Client: The target is a histidine-containing phosphotransfer (HPt) domain protein from Microlunatus. Its site is a mostly helical surface where acidic side chains lie among hydrophobic ones and a few arginines. The binder is a nanobody.

Target sequence: MGAMTDSDRPSPSPEAVFDSISAQAQETNRIRVEALAEVILRSDPTGLSEDDRRQAKDLAHQIAGSAGTFGFDLASEVARQVEQLLLREPDSAQLAELEQQVVELRSALA

Starting nanobody: QVQLQESGGGLVQTGGSLRLSCKASGRTSSINYMAWSRQAPGKQREFVASIIFLLDLTYYSGSVKGRFTVSRDNAKETVYLQMNDLKPEDSAVYYCAATEGLGGARSLEVYDYWGRGTQVTVSS

Predicted complex (target, then binder):
Amino acid sequence: MGAMTDSDRPSPSPEAVFDSISAQAQETNRIRVEALAEVILRSDPTGLSEDDRRQAKDLAHQIAGSAGTFGFDLASEVARQVEQLLLREPDSAQLAELEQQVVELRSALA
Amino acid sequence: QVQLQESGGGLVQTGGSLRLSCKASGRTSSINYMAWSRQAPGKQREFVASIIFLLDLTYYSGSVKGRFTVSRDNAKETVYLQMNDLKPEDSAVYYCAATEGLGGARSLEVYDYWGRGTQVTVSS
């Protein structure tokens, strides 16, 4: 393609570039929160396995950092609360709170 | 749309290994998840393994964890299932699946595209 190239178009503004990167980050966080929900919102009478807890903690950490970077403060704060509940094995009351917070986080990222 | 083609099935002895491949073609850039499932005669199709492309995260059913490994190439057009320490209960038709949606890490309900399957038979 030699007649028209990207250099012939106006460069996107810094605002447009930021908006595009922010939209990509939000899409990644939607994928993360669905994976997190599949780990946490399972009905499993034996509780949350160690591998699942660590994976969920890492997902929550990543959501919190990414959401905070791009100004999605509610999502970032809820994700931090989810991460905090996952630092150690949660008891039954903490599991109920965790499930509630994961539902909230899915909604905030939808 | 997206077409999926499995290969690598066959006959193998108990304790042996096989490597399945699933090649995706068509409009593959929007695929978020790919999965392997299997169906033995008289049984329902069951989840085996999945991979979330963007996150490079993998999931396994309890019956295969530690023995099977799902992976993909860098172009995300081909997904593999390495099956080690095969047992007669692993005998099934293995299906590859893909989705552009969300929520397919441990569930088959969201998968839109399915291959024709490849037979794996593990002899005693």

Consultant: Every structure and every shift in binding here comes from computation, not experiment. Numbering is sequential along each chain, not by an antibody scheme. Each step is compared with the parent, the best design so far.

Client: The binder's Gly103, in CDR3, grazes target Glu34 and Glu38. Does G103E reduce binding?

Consultant: Yes, predicted binding falls sharply, and no reliable bound structure emerges. In this parent, the new acid may be repelled by those glutamates, or the loop may need glycine's flexibility. The starting design stays.

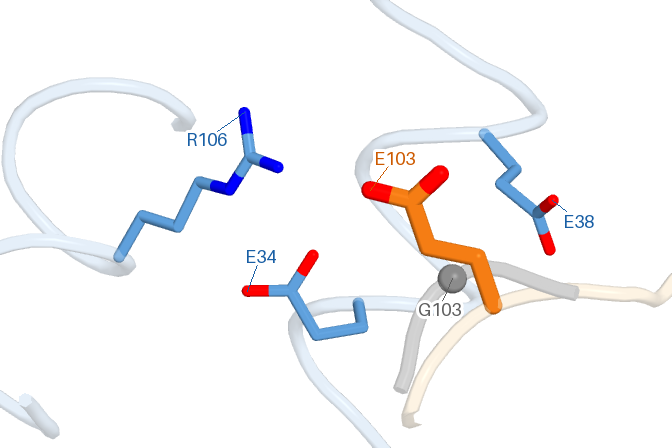
G103E near target Glu34, Glu38 and the target's own Arg106, with the old residue gray, the new one orange and target residues blue. Here and below, any dashes link polar atoms that lie close in one sampled model; the text follows the consensus of the predictions, so the two can differ.

Client: Binder Asn32 in CDR1 brushes target Ile31, and Leu54 in CDR2 rests against target Thr28 and Ile31. Is the N32Y, L54Q variant worth pursuing?

Consultant: Not for binding, which is predicted to be about unchanged, so the parent stays. Tyr32 hydrogen-bonds to target Glu27 and both new residues lie against Ile31, but position 54 loses Thr28. Gains and losses may cancel.

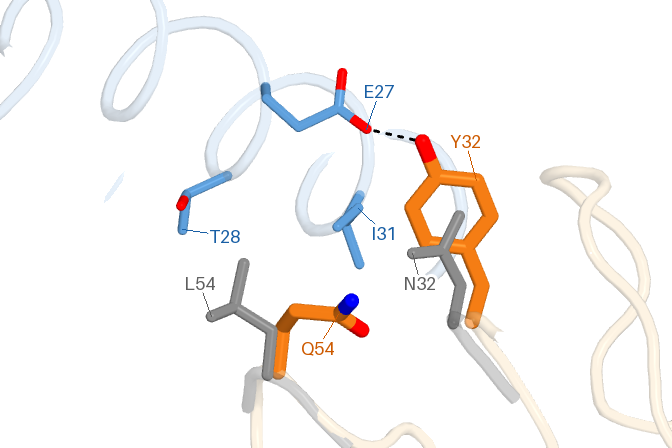
N32Y and L54Q beside target Glu27, Thr28 and Ile31.

Client: In CDR3, binder Arg106 forms a salt bridge with target Asp52 while pressing against the like-charged target Arg42. Is binding diminished when R106S accompanies G103H, at the glycine by the target's glutamates?

Consultant: Yes, greatly diminished in the prediction, with no dependable placement. Losing the salt bridge or crowding the loop could be responsible, but the mutations cannot be separated. Neither is kept.

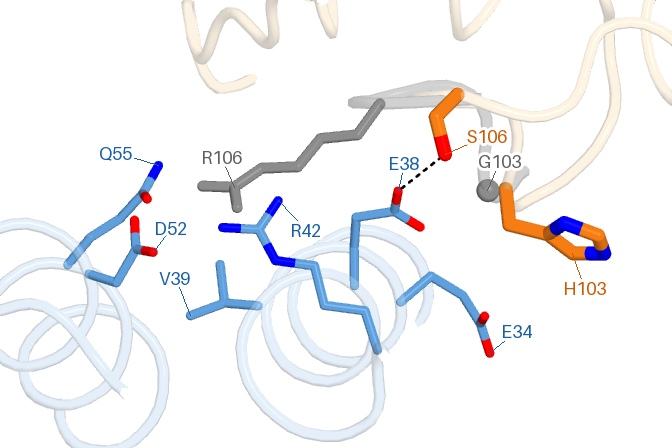
G103H and R106S with target Glu34, Glu38, Arg42 and Asp52.

Client: Binder Ala105 in CDR3 makes a backbone hydrogen bond to target Glu38, and Asn32 has its light contact with target Ile31. With N32S and A105S, would binding get stronger?

Consultant: No, it is expected to weaken severely, and both are dropped. The complex becomes uncertain, and the old contacts do not explain why, since serine keeps the same backbone groups.

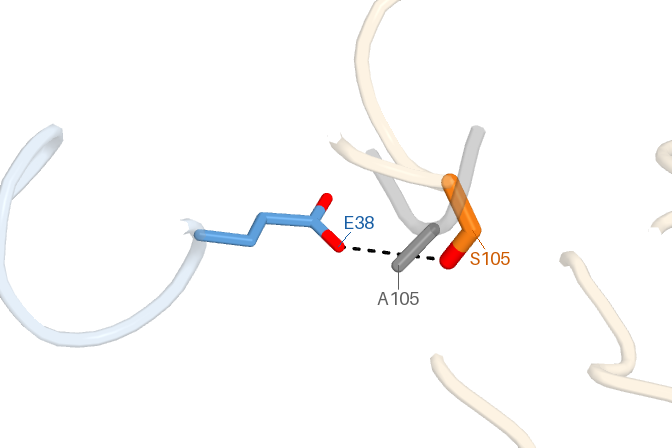
A105S beside target Glu38.

Client: In CDR1, Asn32 and Tyr33 both skim target Ile31, and Tyr33 also just reaches target Glu34. Do N32R and Y33R reduce binding?

Consultant: Yes, by a large predicted margin, so the parent stands. No convincing complex forms in the model. Despite the nearby acids, adjacent arginines may repel each other or suit the hydrophobic Ile31 poorly.

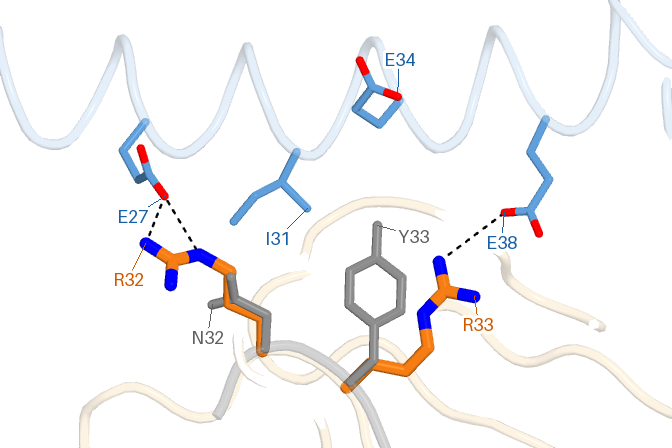
N32R and Y33R with target Glu27, Ile31, Glu34 and Glu38.

Client: Back to binder Arg106, which pairs with target Asp52 and sits against target Arg42. Is the R106Y variant worth pursuing?

Consultant: Yes, it is predicted to bind better and becomes the parent. Tyr106 lies against Arg42, hydrogen-bonds to Asp52 and makes a backbone hydrogen bond to target Glu38. The binder's Ala105 also gains packing with Glu38, and its framework Lys65 with target Asp51. Tyrosine probably helps here by removing charge repulsion while keeping a polar link to Asp52.

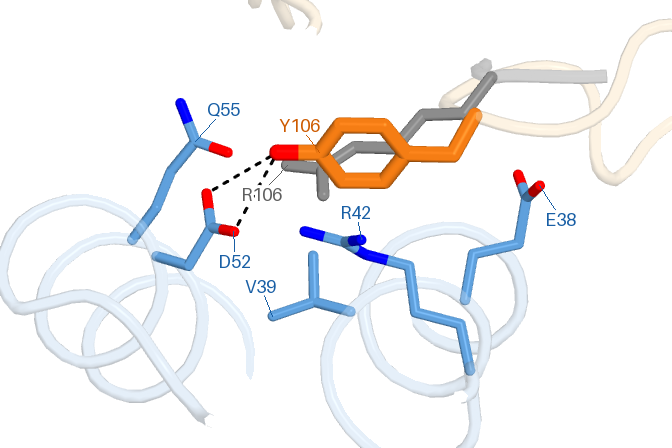
R106Y with target Glu38, Arg42 and Asp52.

Client: Binder Asn32 still only brushes target Ile31. Is binding diminished with N32Y alone?

Consultant: Yes, computed binding is diminished, and the parent is unchanged. Tyr32 again hydrogen-bonds to target Glu27 and rests on Ile31. Those contacts look favorable and do not account for the loss.

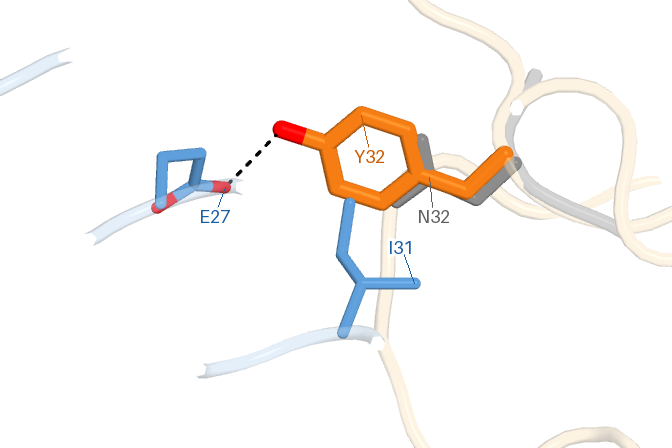
N32Y beside target Glu27 and Ile31.

Client: In this parent's CDR2, Leu54 touches target Thr28, Leu57 covers target Gln55 and Leu59, and Tyr59 leans on and hydrogen-bonds to Gln55. Ser107 in CDR3 grazes target Glu38. If the binder carried L54P, L57Y, Y59T and S107M, would binding get stronger?

Consultant: No, it is predicted to weaken greatly, and none is kept. There is no trustworthy structure to inspect. Proline might distort CDR2 and threonine might fall short of Gln55, but no single mutation can be blamed.

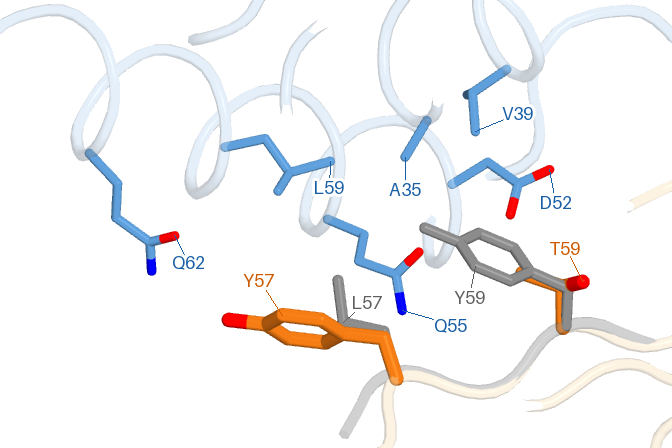
L57Y and Y59T, overlaid on the parent's pose, with target Asp52, Gln55 and Leu59.

Client: Next come L57W, G103T, G104H and Y106F. Binder Leu57 lies on target Gln55 and Leu59, and Gly103 skims target Glu34 and Glu38. Binder Gly104 and Tyr106 make backbone hydrogen bonds to Glu38, with Tyr106 also engaging target Arg42 and Asp52. Does this set reduce binding?

Consultant: Yes, the predicted loss is large, with no settled binding mode, so the parent remains. Phenylalanine lacks the hydroxyl to bond with Asp52, and replacing both glycines may reshape CDR3. The bulky tryptophan could also contribute.

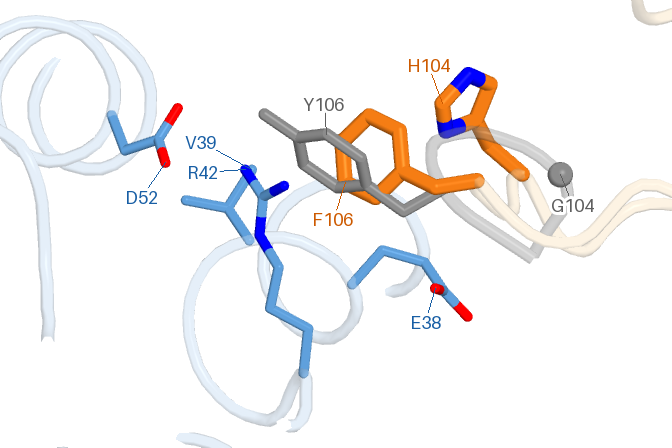
G104H and Y106F with target Glu38, Val39, Arg42 and Asp52.

Client: G103P, G104R and Y106H change those same CDR3 residues around target Glu38, while L54H replaces the leucine on target Thr28. Is that variant worth pursuing?

Consultant: No, it is predicted to bind far worse and is set aside. Its placement is unresolved. Proline followed by arginine may deny the loop the backbone shape that meets Glu38, though the other mutations cloud that reading.

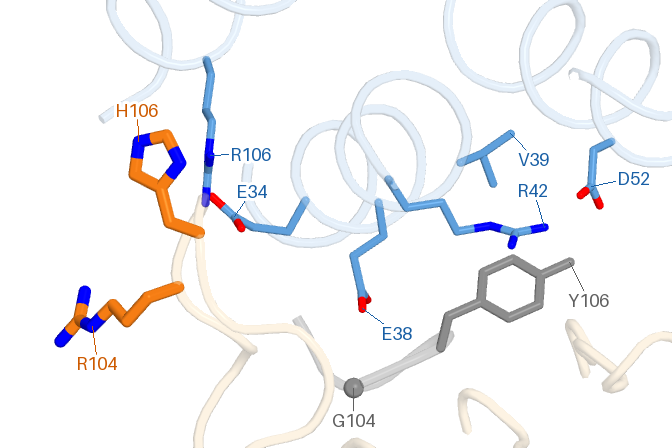
G104R and Y106H, overlaid on the parent's pose, with target Glu34, Glu38, Arg42 and Asp52.

Client: Binder Ile52 in CDR2 scarcely reaches target Ile31 and Ala35. Binder Asn32 brushes Ile31, Leu54 meets target Thr28, and Tyr106 engages target Glu38, Arg42 and Asp52. Is binding diminished with N32Y, I52L, L54Q and Y106R?

Consultant: No, predicted binding is enhanced, and this becomes the parent. Tyr32, Leu52 and Gln54 all close around Ile31, and Tyr32 hydrogen-bonds to target Arg30. The restored Arg106 regains its salt bridge to Asp52, again beside Arg42. This design differs only by I52L from the earlier N32Y, L54Q variant, which merely matched the start. That points to Leu52 in this setting, probably because its branching fits Ile31 better.

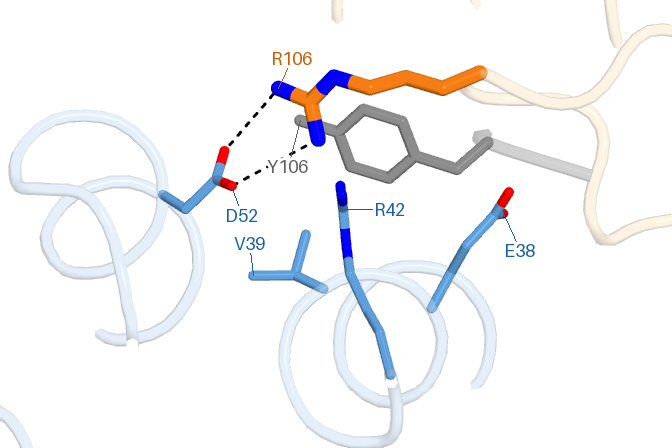
Y106R with target Glu38, Val39, Arg42 and Asp52.

Client: Binder Leu55 in CDR2 nestles against target Ile31 and Arg32. With L55S, would binding get stronger?

Consultant: No, modelled binding weakens drastically and no clear bound position remains, so Leu55 stays. Serine is probably too small and polar to cover Ile31 and the hydrocarbon stretch of Arg32.

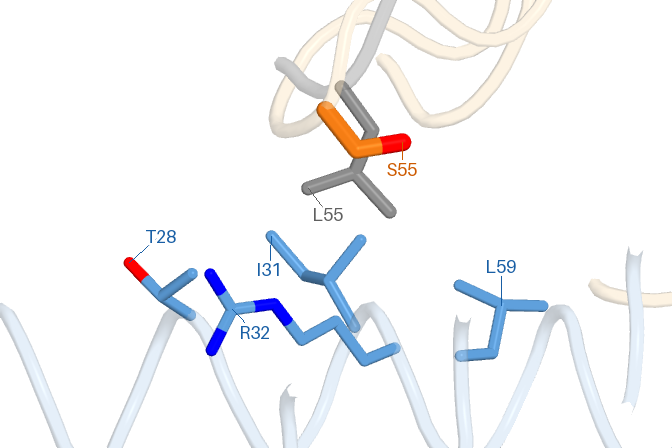
L55S with target Thr28, Ile31, Arg32 and Leu59.

Client: Binder Phe53 in CDR2 has no lasting target contact, and Gly103 now grazes only target Glu38. Do F53L and G103E reduce binding?

Consultant: No, they increase predicted binding, and both pass into the parent. Leu53 has no lasting contact either, and Glu103 only grazes Glu38, so contacts do not explain the gain. G103E alone is very damaging in the starting design, which suggests that its effect depends on F53L or the other intervening mutations. Neither member of this pair can take sole credit.

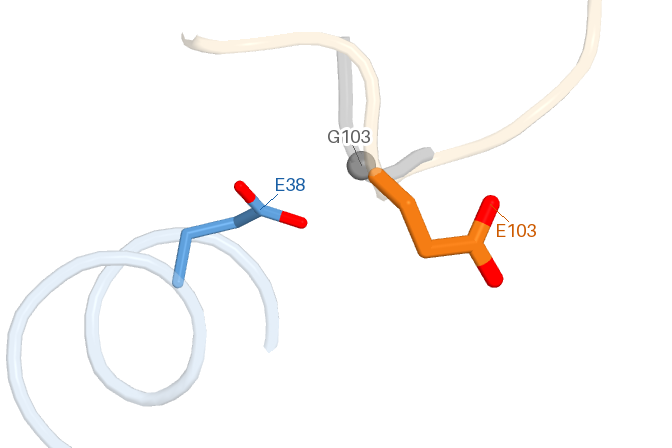
G103E beside target Glu38.

Client: Binder Leu52 sits on target Ile31. In CDR3, Leu102 rests on target Glu34, Ala105 on target Glu38, and Arg106 pairs with target Asp52. Is a variant with L52V, L102E, A105P and R106V worth pursuing?

Consultant: No, it is computed to bind far worse, without a credible complex, and is discarded. Plausibly Val52 is too short, Glu102 repels Glu34, proline strains the loop, or the lost salt bridge matters. This step cannot tell them apart.

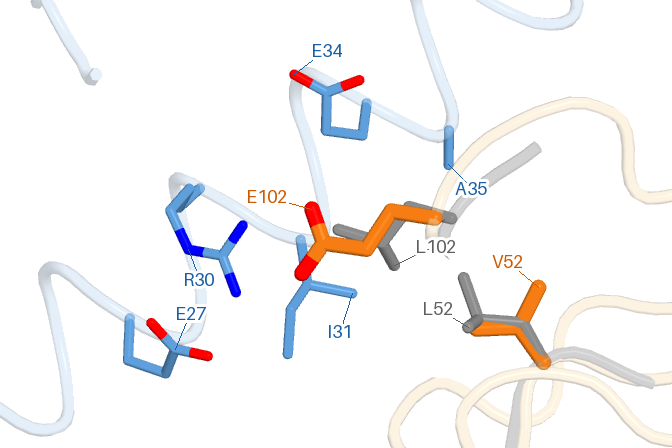
L52V and L102E, overlaid on the parent's pose, with target Arg30, Ile31, Glu34 and Ala35.

Client: Binder Gln54 touches target Ile31, Leu57 target Gln55 and Leu59, Leu102 target Glu34, and Arg106 target Asp52. Is binding diminished with Q54T, L57W, L102I and R106K?

Consultant: Yes, heavily diminished in the prediction, so the parent holds. The new contacts cannot be read reliably. Tryptophan may be too large at 57, as both variants carrying it fare badly, but each has other mutations too.

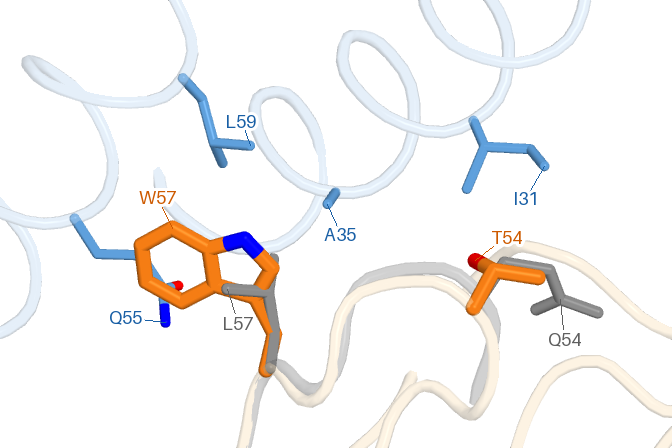
Q54T and L57W, overlaid on the parent's pose, with target Ile31, Ala35, Gln55 and Leu59.

Client: Binder Tyr59 lies against target Gln55 and hydrogen-bonds to it. If the binder carried Y59T alone, would binding get stronger?

Consultant: No, it is expected to weaken instead, so tyrosine stays. Thr59 makes no persistent contact with the target. It has a hydroxyl too, but apparently lacks the reach that the ring provides.

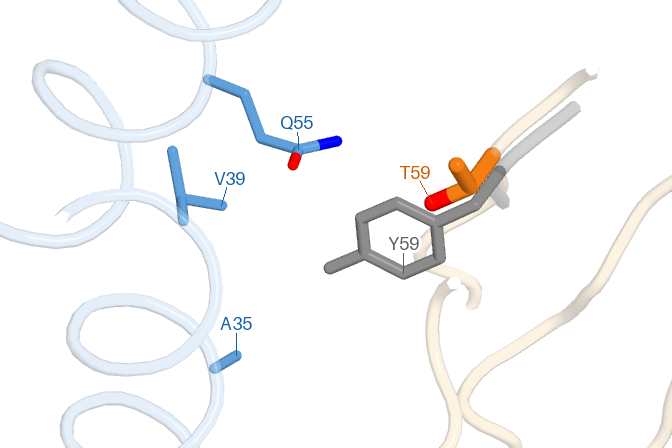
Y59T with target Ala35, Val39 and Gln55.

Client: Which design comes out best overall?

Consultant: The one carrying N32Y, I52L, F53L, L54Q and G103E. It is predicted to bind far better than the start, with a confidently modelled interface.

Final nanobody: QVQLQESGGGLVQTGGSLRLSCKASGRTSSIYYMAWSRQAPGKQREFVASILLQLDLTYYSGSVKGRFTVSRDNAKETVYLQMNDLKPEDSAVYYCAATEGLEGARSLEVYDYWGRGTQVTVSS

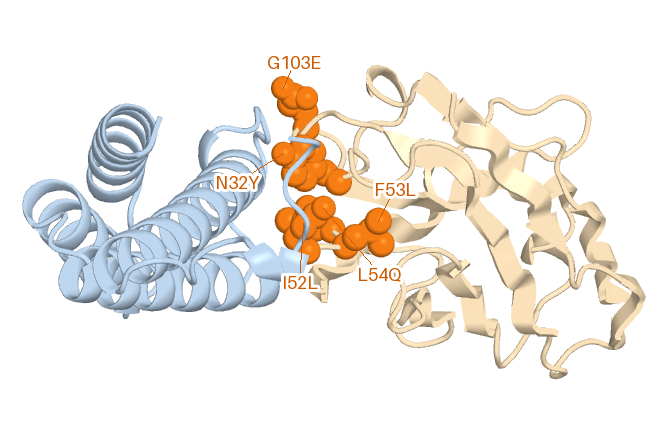
The whole final complex, with the target pale blue, the binder pale orange and side chains that differ from the start as orange spheres.

Client: What does this target want from a binder?

Consultant: The predictions favor close packing around target Ile31, with leucines at binder positions 52 and 55. Tyr32 and Gln54 join that cluster, the tyrosine hydrogen-bonding to target Glu27 and Arg30, though they show no benefit without Leu52. Around target Gln55 and Leu59, the favored design keeps binder Leu57 and a tyrosine at 59 long enough to bond with Gln55.

In CDR3, Leu102 and Ala105 lie against target Glu34 and Glu38. Position 106 favors a side chain that can bond to target Asp52: tyrosine beats arginine in the only direct comparison, although the best design has arginine. Binder Lys65 adds a salt bridge to target Asp51.

The predictions argue against small polar residues at 55 and 59, and against paired arginines at 32 and 33. Replacing Gly104, Ala105 or Leu102, enlarging Leu57 and adding loop prolines all look risky, although that evidence comes only from combined mutations. Glutamate at 103 is favored only in the company it has in the final design.